# Designing a minibinder against an AsnC family transcriptional regulator from Actinomycetes

## The target and its site

The target was an AsnC family transcriptional regulator from Actinomycetes, and the sequence used may be only one domain of it. Proteins of this family are DNA-binding regulators of bacterial and archaeal genes. The binder was a 67-residue minibinder. Every structure and binding outcome described here was computed by a structure prediction model, not measured at the bench.

Target sequence: MQIDNLDARILLALDADPDAGVLTLSRVLGISRNTIGARMRRMTPALAAPSSRVRPEALGHPMLAFVAMTLRQPDRSRAFAALRAIPNVLEIHATTGDFDIIVRVAARDTDDLYRVTNQLLEIHGVERTNTMISMRCETEYRTRPLIGGLATRAE

Starting binder sequence: MDAAYLIWLLVKEILESPEDVSISVDMERLDRDEDGNDVRRRVTLTVRFKGDPDVVIRISLIYDARR

Folding the sequences together gives this model.
């Protein structure tokens, strides 16, 4: 499933009016209610769960850090499973370069981050961690600019 | 009380400062016993100042993780 021009226009209309129903979207976009309904259902697999919109600070975890990790071969699958079990770990990325994994971590404070980084180093196969504390989030995760490009160009 | 916690206390103090800094903490296992438990670890704090990029503070400690 890939987002096209019409899907993008629906998504932008919902950003402008999150409570818009199919009738309102039909009126704003000039497209039949049946088409909008079908497109919204088709888009569901391309959308993250609603919980993905909750900011960590609203959950009492305002401190953000990125932790790069070096692993011993061949225990990668065990390490990923252990990482998924840590609630503070928000994202897990397998990377290239000097580190094998980068994780995004949310913590309550510095003491909590210390506890989490110890948990990370103690994971079977982890040899080294490098914690980079985010002093300020200048721009949050977003896809709206990409959506905007699709909505304005039908190529 | 381990040496890593002392580094994290410094991190806490630095974060409360109004200075615009970059903070990274590197933790590394150095060796293990027969059961795979850590014997020694290295922790390194690196602080860089945005307003004075020629100044870098680096503190590195090696400590016995067995206790």
């Amino acid at each position: 499933m890939q987002i096209d021009n019409l899907d993008a226009r629906i998504l932008l209309a919902l950003d402008a009016d999150p409570d818009a129903g199919v009738l309102t979207l039909s009126r704003v976009l000039g497209i039949s209610r049946n088409t909008i309904g079908a497109r919204m259902r088709r888009m569901t697999p391309a959308l993250a769960a609603p919980s993905s919109r909750v900011r960590p600070e609203a959950l009492g975890h305002p401190m953000l850090a990125f932790v790069a990790m070096t692993l011993r071969q061949p225990d990668r699958s065990r390490a990923f499973a252990a990482l998924r079990a840590i609630p503070n770990v928000l994202e897990i990325h397998a990377t290239t370069g000097d580190f094998d994994i980068i994780v995004r971590v949310a913590a309550r404070d510095t003491d909590d981050l210390y506890r989490v980084t110890n948990q990370l180093l103690e994971i079977h196969g982890v040899e080294r961690t490098n914690t980079m504390i985010s002093m300020r989030c200048e721009t949050e995760y977003r896809t709206r600019p990409l959506i905007g490009g699709l909505a304005t160009r039908a190529e | 009380m381990d040496a890593a916690y002392l580094i994290w206390l410094l991190v806490k103090e630095i974060l409360e400062s109004p200075e615009d800094v970059s903070i990274s903490v590197d933790m590394e296992r150095l060796d293990r016993d027969e059961d795979g438990n850590d014997v020694r670890r290295r922790v390194t704090l690196t602080v860089r100042f945005k307003g004075d990029p020629d100044v870098v503070i680096r503190i590195s400690l090696i400590y016995d993780a067995r206790r």

The site combined a helix and a strand of the target. The helix offered Thr110, Asp111, Leu113, Tyr114, Thr117, Asn118 and Leu121. The strand ran from Glu127 to Ile133, with Met63 on another strand and Arg72, Val126 and Met135 in loops. The binder laid helix 1 near the target's helix and paired its strand 1 with the target's strand, backbone to backbone.

Each variant was built on the template, meaning the best design so far by prediction. Mutations were carried forward only when a variant was predicted to beat the template.

## Helix 1 and the start of strand 1

The first variant carried Tyr5→Leu, Trp8→Arg, Val25→Tyr and Arg29→Gln. The predicted direction of binding to the target was steeply downward, so the template stayed as it was. In the template, the binder's Tyr5 hydrogen-bonded to Asp111 and packed on Tyr114, while Trp8 covered Leu113, Tyr114, Thr117, Thr131 and Ile133. Val25 paired with Thr131 through its backbone, and Arg29 held the backbones of Leu121 and Val126 with its side chain. The mutated residues could not be placed with confidence. Losing both aromatic side chains from helix 1 may have contributed, but four changes came together.

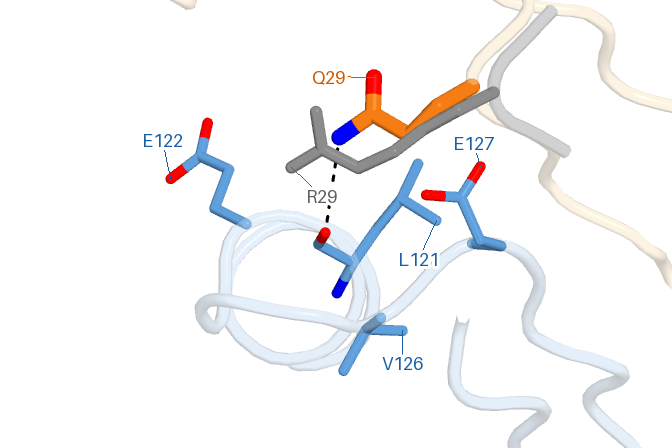
Close-up of Arg29→Gln near the target's Leu121, Glu122, Val126 and Glu127, with the old side chain gray, the new one orange and the target's residues blue. Here and below, any dashes link polar atoms that lie close in one sampled model; a bond that most other predictions lack is treated as absent in the text.

The next variant carried Val21→Ser alone, at the start of strand 1. Its affinity for the target was estimated to be close to that of the template, which was kept. Val21 sat at the edge of the interface with only a marginal contact to the target's Met135, and Ser21 had the same. With so little contact at stake, exchanging a nonpolar side chain for a small polar one probably had little to disturb.

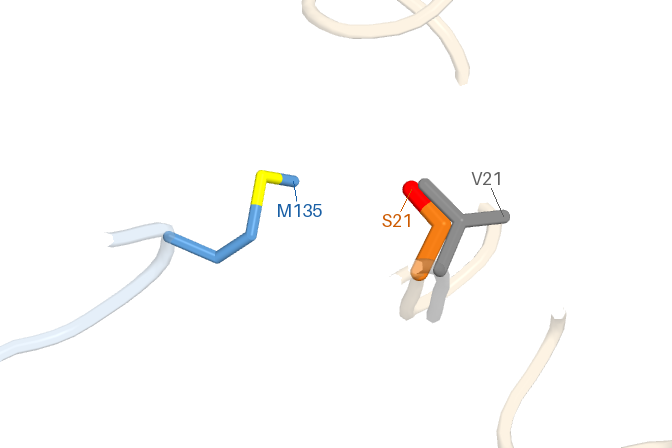
Close-up of Val21→Ser beside the target's Met135.

Glu19→Arg and Ser22→Ala were then made together, in the loop before strand 1 and in the strand itself. Following them, the target was predicted to be bound about as well as by the template, which did not change. Neither position had a steady target contact before or after, which probably explains why even a reversal of charge at position 19 mattered little. The binder's Trp8 lost its packing on Ile133, without a visible cost.

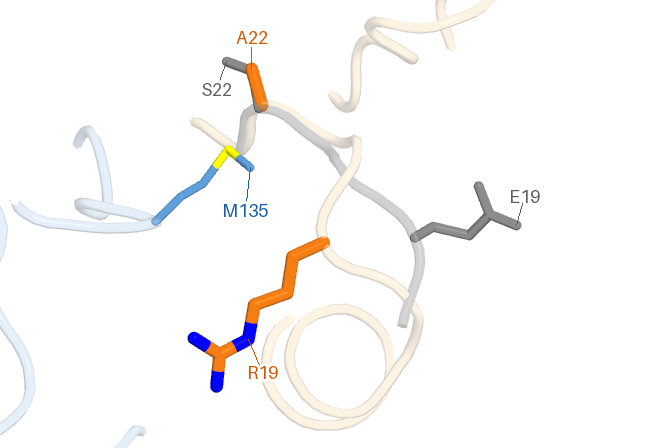
Close-up of Glu19→Arg and Ser22→Ala, with the target's Met135.

The following variant paired Tyr5→Thr with Trp8→Ile on helix 1. With both in place, the binder's engagement with the target was predicted to be severely impaired, and neither was kept. The template's Tyr5 and Trp8 had together covered much of the target's helix, with Trp8 also reaching Thr131 and Ile133 on the strand. The model found no trustworthy position for Thr5 or Ile8. Both replacements were smaller and lacked an aromatic ring, a plausible reason for the drop, though the pair cannot be separated.

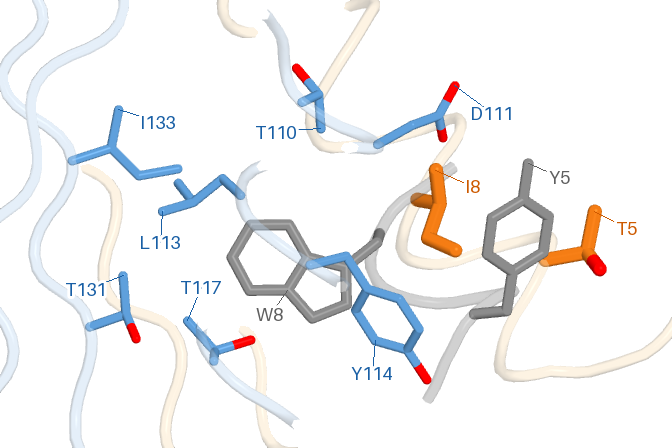
Close-up of Tyr5→Thr and Trp8→Ile facing the target's Thr110, Asp111, Leu113, Tyr114, Thr117, Thr131 and Ile133.

## Strand 1 beside the target's strand

Ser24→Thr and Arg29→Lys were the next mutations, both on strand 1. Against the template, the pair was predicted to win on binding, and both were carried forward. Thr24 kept the slight contacts that Ser24 had with Asn130, Thr131 and Met132. Lys29 still held the backbones of Leu121 and Val126 with its side chain, packed on Leu121 and paired with Glu127 through its backbone, but it gave up side-chain packing on Glu127. Both mutations were conservative, and the contacts do not explain the gain.

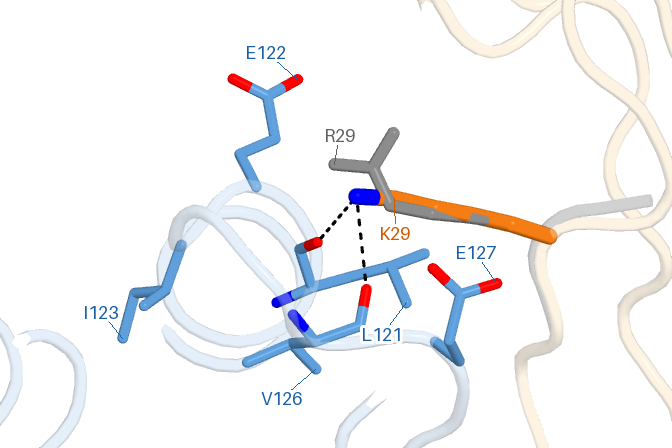
Close-up of Arg29→Lys near the target's Leu121, Glu122, Ile123, Val126 and Glu127.

The next variant placed glutamate at four positions: Tyr5→Glu, Lys12→Glu, Asp26→Glu and Arg41→Glu. Its complex with the target was predicted to form less readily, and the template stood. Glu5 still packed on Tyr114 but lost the hydrogen bond to Asp111. Glu12 kept its packing on Thr110 while bringing a like charge close to Asp111. Glu26 kept the salt bridge to Arg128 but not the hydrogen bond to Asn130, and Glu41 lost Arg41's salt bridge with Glu122. Added negative charge near acidic target residues probably hurt, though no single mutation can be blamed.

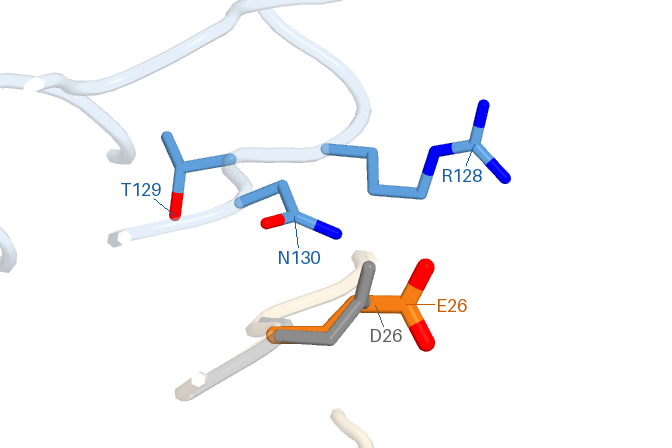
Close-up of Asp26→Glu beside the target's Arg128, Thr129 and Asn130.

A further variant combined Ala4→Val, Ile23→Lys, Thr24→Ile and Val25→Leu. The predicted direction of binding was sharply downward, and none of the four was kept. In the template, Ile23 and Val25 paired through their backbones with Ile133 and Thr131, while Ala4 and Thr24 made only light contacts. None of the new residues was placed reliably. A charged lysine beside nonpolar Ile133 may have been a poor match, but the other three changes could also have contributed.

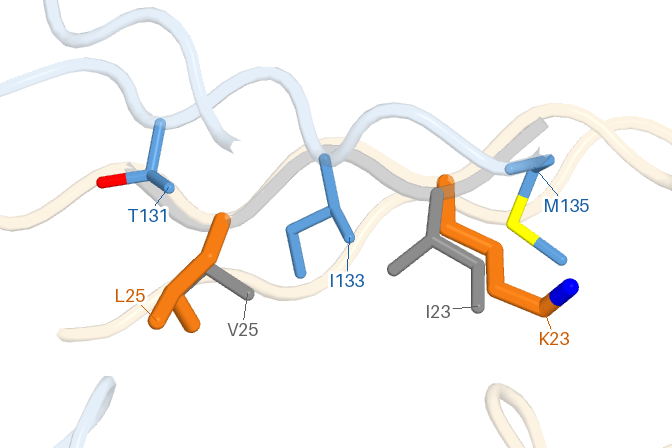
Close-up of Ile23→Lys and Val25→Leu near the target's Thr131, Ile133 and Met135.

Tyr5→Phe, Val11→His, Thr24→Val and Arg41→Lys came next, spread over helix 1 and strands 1 and 2. This variant's affinity was estimated to be far lower than the template's, so all four were dropped. The template's Val11 packed on Thr110, and Arg41 packed on Leu121 and formed a salt bridge with Glu122. The new contacts could not be read with confidence. Phe5 lacks the hydroxyl group of tyrosine, so losing the hydrogen bond to Asp111 is one possible factor among several.

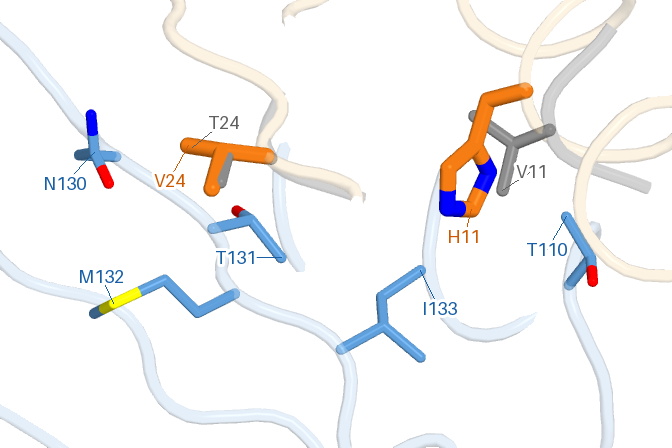
Close-up of Val11→His and Thr24→Val near the target's Thr110, Asn130, Thr131, Met132 and Ile133.

The next pair, Ile23→Val and Lys29→Leu, stayed within strand 1. Following these mutations, the target was predicted to be bound worse than by the template, which was retained. Val23 kept the backbone pairing with Ile133. Leu29 kept its own backbone pairing with Glu127 and packed on that residue, but its side chain no longer held the backbones of Leu121 and Val126. A nonpolar side chain cannot replace those hydrogen bonds, a likely reason for the loss, although Val23 may have added to it.

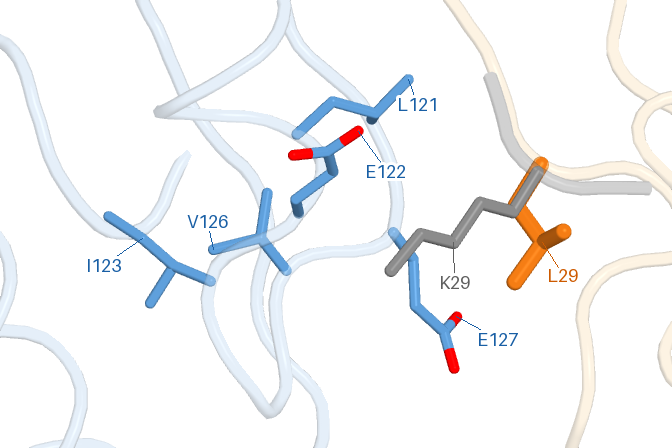
Close-up of Lys29→Leu near the target's Leu121, Glu122, Ile123, Val126 and Glu127.

## The charged stretch around Arg128

Tyr5→Phe and Lys12→Phe on helix 1 were then joined with Asp26→Asn and Glu28→Lys on strand 1. With all four, engagement with the target was predicted to be badly impaired, and the template was unchanged. Phe5 still packed on Tyr114 but lost its hydrogen bond to Asp111, while Phe12 kept packing on Thr110. Asn26 gave up the salt bridge with Arg128, gaining a side-chain hydrogen bond to the backbone of Thr129. Lys28 packed on Arg128 as Glu28 had. Replacing negative charge with neutral and positive groups beside Arg128 probably weakened the fit, but the helix mutations cannot be excluded.

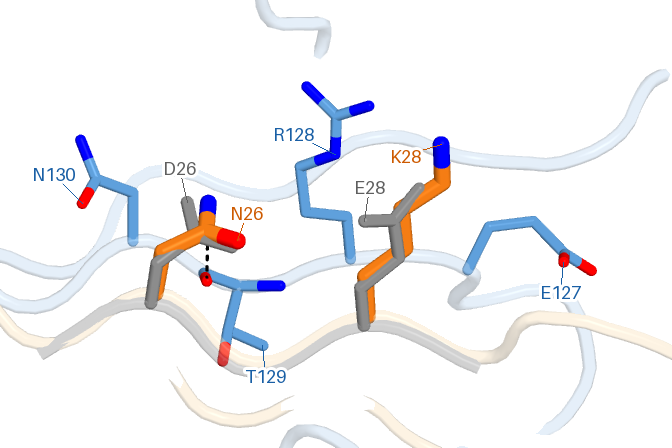
Close-up of Asp26→Asn and Glu28→Lys near the target's Glu127, Arg128, Thr129 and Asn130.

Ala4→Ile, Lys12→Ile, Asp26→Pro and Glu28→His formed the next variant. Against the template, it was predicted to lose on binding by a wide margin, and nothing was carried forward. The template's Asp26 had joined Arg128 in a salt bridge and Asn130 in a hydrogen bond, with Glu28 packing on Arg128. No dependable placement emerged for the new residues. Proline cannot supply the negative charge that aspartate offered to Arg128, which may be part of the reason.

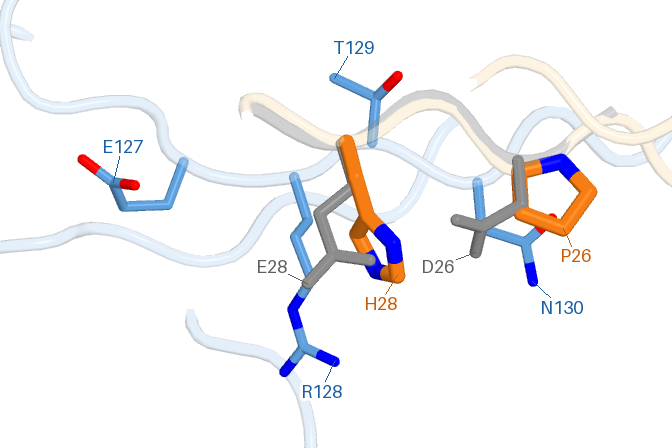
Close-up of Asp26→Pro and Glu28→His near the target's Glu127, Arg128, Thr129 and Asn130.

The following variant carried Lys12→Ser, Ile23→Phe, Lys29→Glu and Arg41→Met. Its complex was predicted to form far less readily, and the template remained in place. Lys29 had been the template's link to the backbones of Leu121 and Val126, and Arg41 its salt bridge to Glu122. Again, the replacements had no confident position. Glu29 put a negative charge where a positive one had sat near the target's Glu127, a plausible source of trouble, but the result belongs to all four mutations.

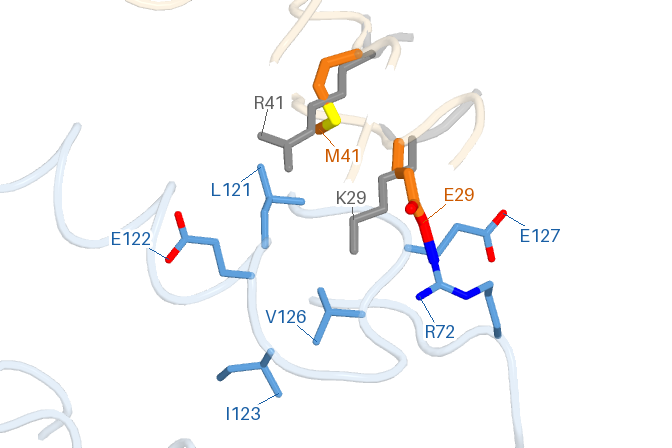
Close-up of Lys29→Glu and Arg41→Met near the target's Arg72, Leu121, Glu122, Ile123, Val126 and Glu127.

Val21→Tyr and Glu28→Lys were tried next, at the two ends of strand 1's contact with the target. The predicted direction of binding was downward, and neither was adopted. Tyr21 made the same marginal contact with Met135 as Val21, and Lys28 packed on Arg128 as Glu28 had. The contacts were therefore almost unchanged, but a positive charge now lay against positive Arg128. That is a reasonable suspicion, not an isolated cause, because the bulkier Tyr21 came with it.

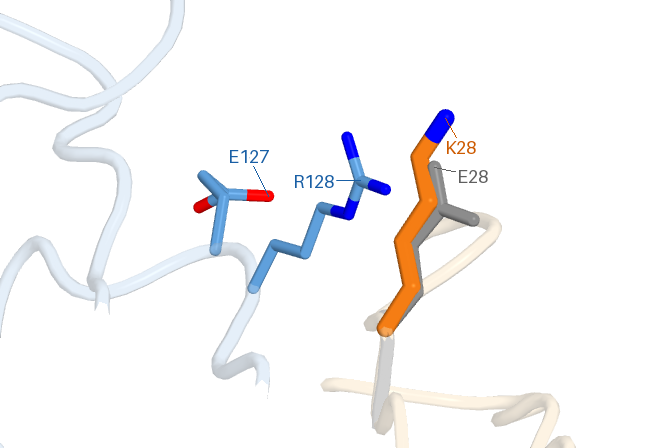
Close-up of Glu28→Lys beside the target's Glu127 and Arg128.

## The middle of strand 1

Ile23→Trp was tested alone. The variant's affinity for the target was estimated to be far lower than the template's, so Ile23 stayed. Ile23 had paired with the target's Ile133 backbone to backbone. Trp23 packed on Ile133 with its side chain, but the backbone hydrogen bond was gone. The much larger side chain probably did not fit without disturbing the strand pairing, and here the drop can be assigned to this one position.

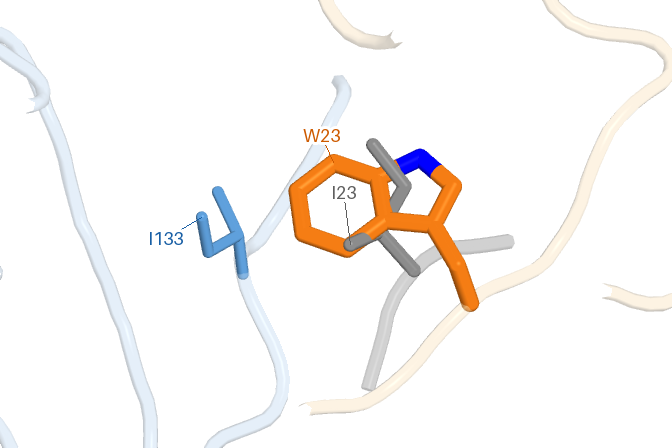
Close-up of Ile23→Trp beside the target's Ile133.

Val25→Thr and Met27→Tyr were then made together. Following them, the target was predicted to be bound much worse than by the template, which was kept. Thr25 retained the backbone pairing with Thr131, and Tyr27 retained both its backbone pairing with Thr129 and its packing on Leu121. Trp8 shifted slightly, gaining contact with Thr110 and losing Thr131. These contacts do not account for so large a drop, and the two mutations cannot be told apart.

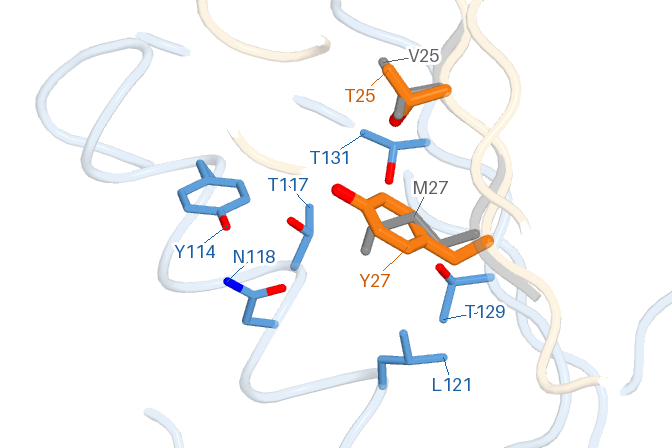
Close-up of Val25→Thr and Met27→Tyr near the target's Tyr114, Thr117, Asn118, Leu121, Thr129 and Thr131.

Met27→Ile was made alone at the same strand position. With it, the binder's engagement with the target was predicted to be enhanced, and Ile27 joined the template. Like Met27, it packed on Leu121 and paired with Thr129 through its backbone. Elsewhere, Trp8 regained packing on Ile133 but lost Thr117, and Lys29 packed on Glu127. A compact, nonpolar side chain probably suits the surface of Leu121, though the direct contacts at position 27 were unchanged.

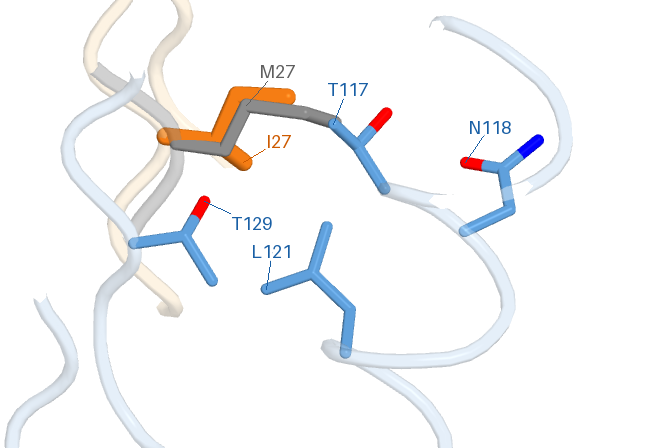
Close-up of Met27→Ile near the target's Thr117, Asn118, Leu121 and Thr129.

## Helix 1 and strand 1 together

The next variant carried Trp8→Phe and Leu15→Met on helix 1, with Ser60→Thr and Asp64→Ala on strand 3. Against the template, it was predicted to win on binding, and all four mutations were carried forward. Phe8 kept packing on Leu113 and Tyr114 but gave up Thr131 and Ile133. Met15 kept Ile133 and Met135 and added Met63, a nonpolar match that may have helped. Asp2 and Ala4 also packed on Tyr114, and Ile23 on Met135. Positions 60 and 64 had no steady target contact, and the gain cannot be divided among the four.

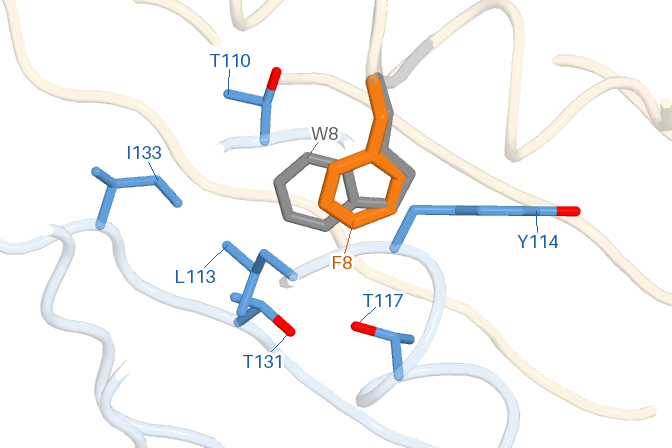
Close-up of Trp8→Phe near the target's Thr110, Leu113, Tyr114, Thr117, Thr131 and Ile133.

Thr24→Pro and Arg32→Lys followed, both on strand 1. The complex was predicted to form less readily with them, and the template did not change. Lys32 kept the salt bridge that Arg32 had made with Glu127, and Pro24 kept the same marginal contacts as Thr24. The neighboring Ile23, however, lost its backbone pairing with Ile133 and its packing on Ile133 and Met135. Rigid proline often fits poorly in a strand, which may explain that loss, though Lys32 was not tested separately.

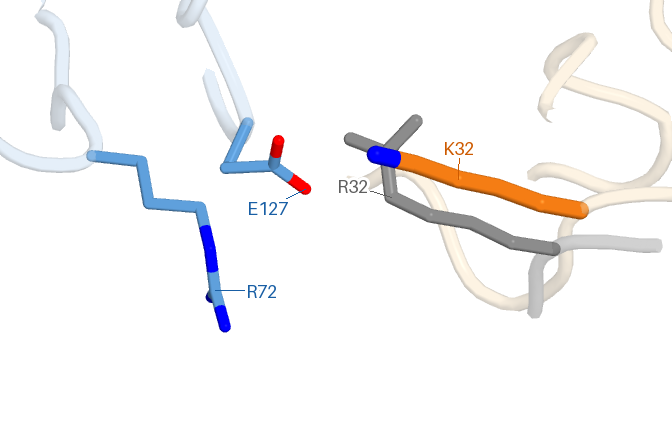
Close-up of Arg32→Lys near the target's Arg72 and Glu127.

Val11→Ile and Lys29→Arg made up the next variant. The predicted direction of binding was steeply downward, and both were rejected. Ile11 packed on Ile133, where Val11 had only grazed Thr110. Arg29 kept its hydrogen bonds to the backbones of Leu121 and Val126, its pairing with Glu127 and its packing there, but lost Leu121. Arg41 gained a salt bridge with Glu122, while Ala4 lost its packing on Tyr114. So many retained contacts leave the size of the drop unexplained.

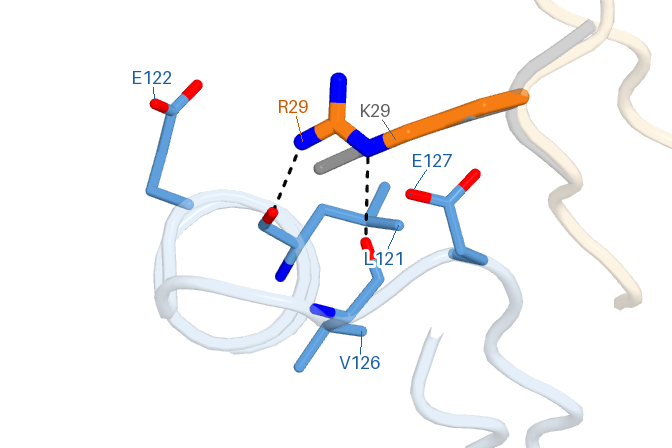
Close-up of Lys29→Arg near the target's Leu121, Glu122, Val126 and Glu127.

The best design overall was therefore the template carrying Trp8→Phe, Leu15→Met, Ser24→Thr, Met27→Ile, Arg29→Lys, Ser60→Thr and Asp64→Ala. It was predicted to bind far better than the starting design.

Final binder sequence: MDAAYLIFLLVKEIMESPEDVSITVDIEKLDRDEDGNDVRRRVTLTVRFKGDPDVVIRITLIYAARR

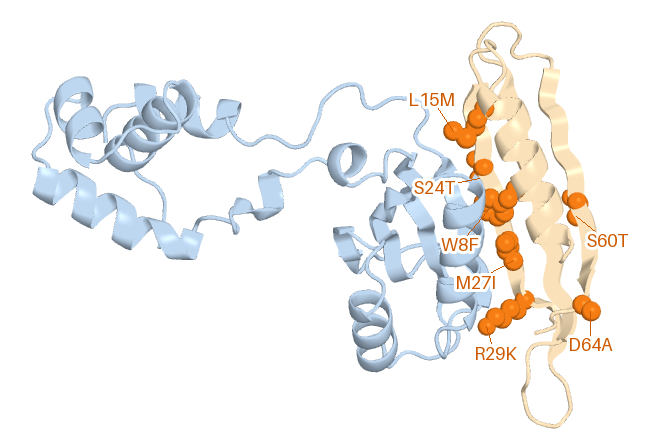
The whole final complex, with the target pale blue, the binder pale orange and the side chains that differ from the start shown as orange spheres.

## What this target wants from a binder

The predictions favor a binder whose strand 1 pairs cleanly with the target's Glu127–Ile133 strand. Position 23 should stay isoleucine: tryptophan alone was predicted to be far worse, and valine, phenylalanine and lysine appeared only in losing combinations. Position 27 favors compact, nonpolar isoleucine against Leu121, the clearest single gain. Position 25 is best left as valine, since every alternative came in a losing group.

Position 29 needs a positive side chain that can reach the backbones of Leu121 and Val126. Lysine was favored over arginine in both comparisons, though each included another mutation. Around Arg128, the predictions favor keeping Asp26 and Glu28 and avoiding positive charge at position 28. Thr24 is a sound choice, while proline, valine and isoleucine there came only with losses.

On helix 1, Tyr5 suits Asp111 and Tyr114, and an aromatic residue at position 8 suits Leu113 and Tyr114. Phe8 and Met15 arrived together in a winning group, so their separate worth is unknown. Lys12 and Arg41 are better kept than replaced by glutamate, which sets negative charge near Asp111 and Glu122, but neither position was tested alone. Positions 19 and 22 appear free to vary, as does position 21 for a small residue such as serine.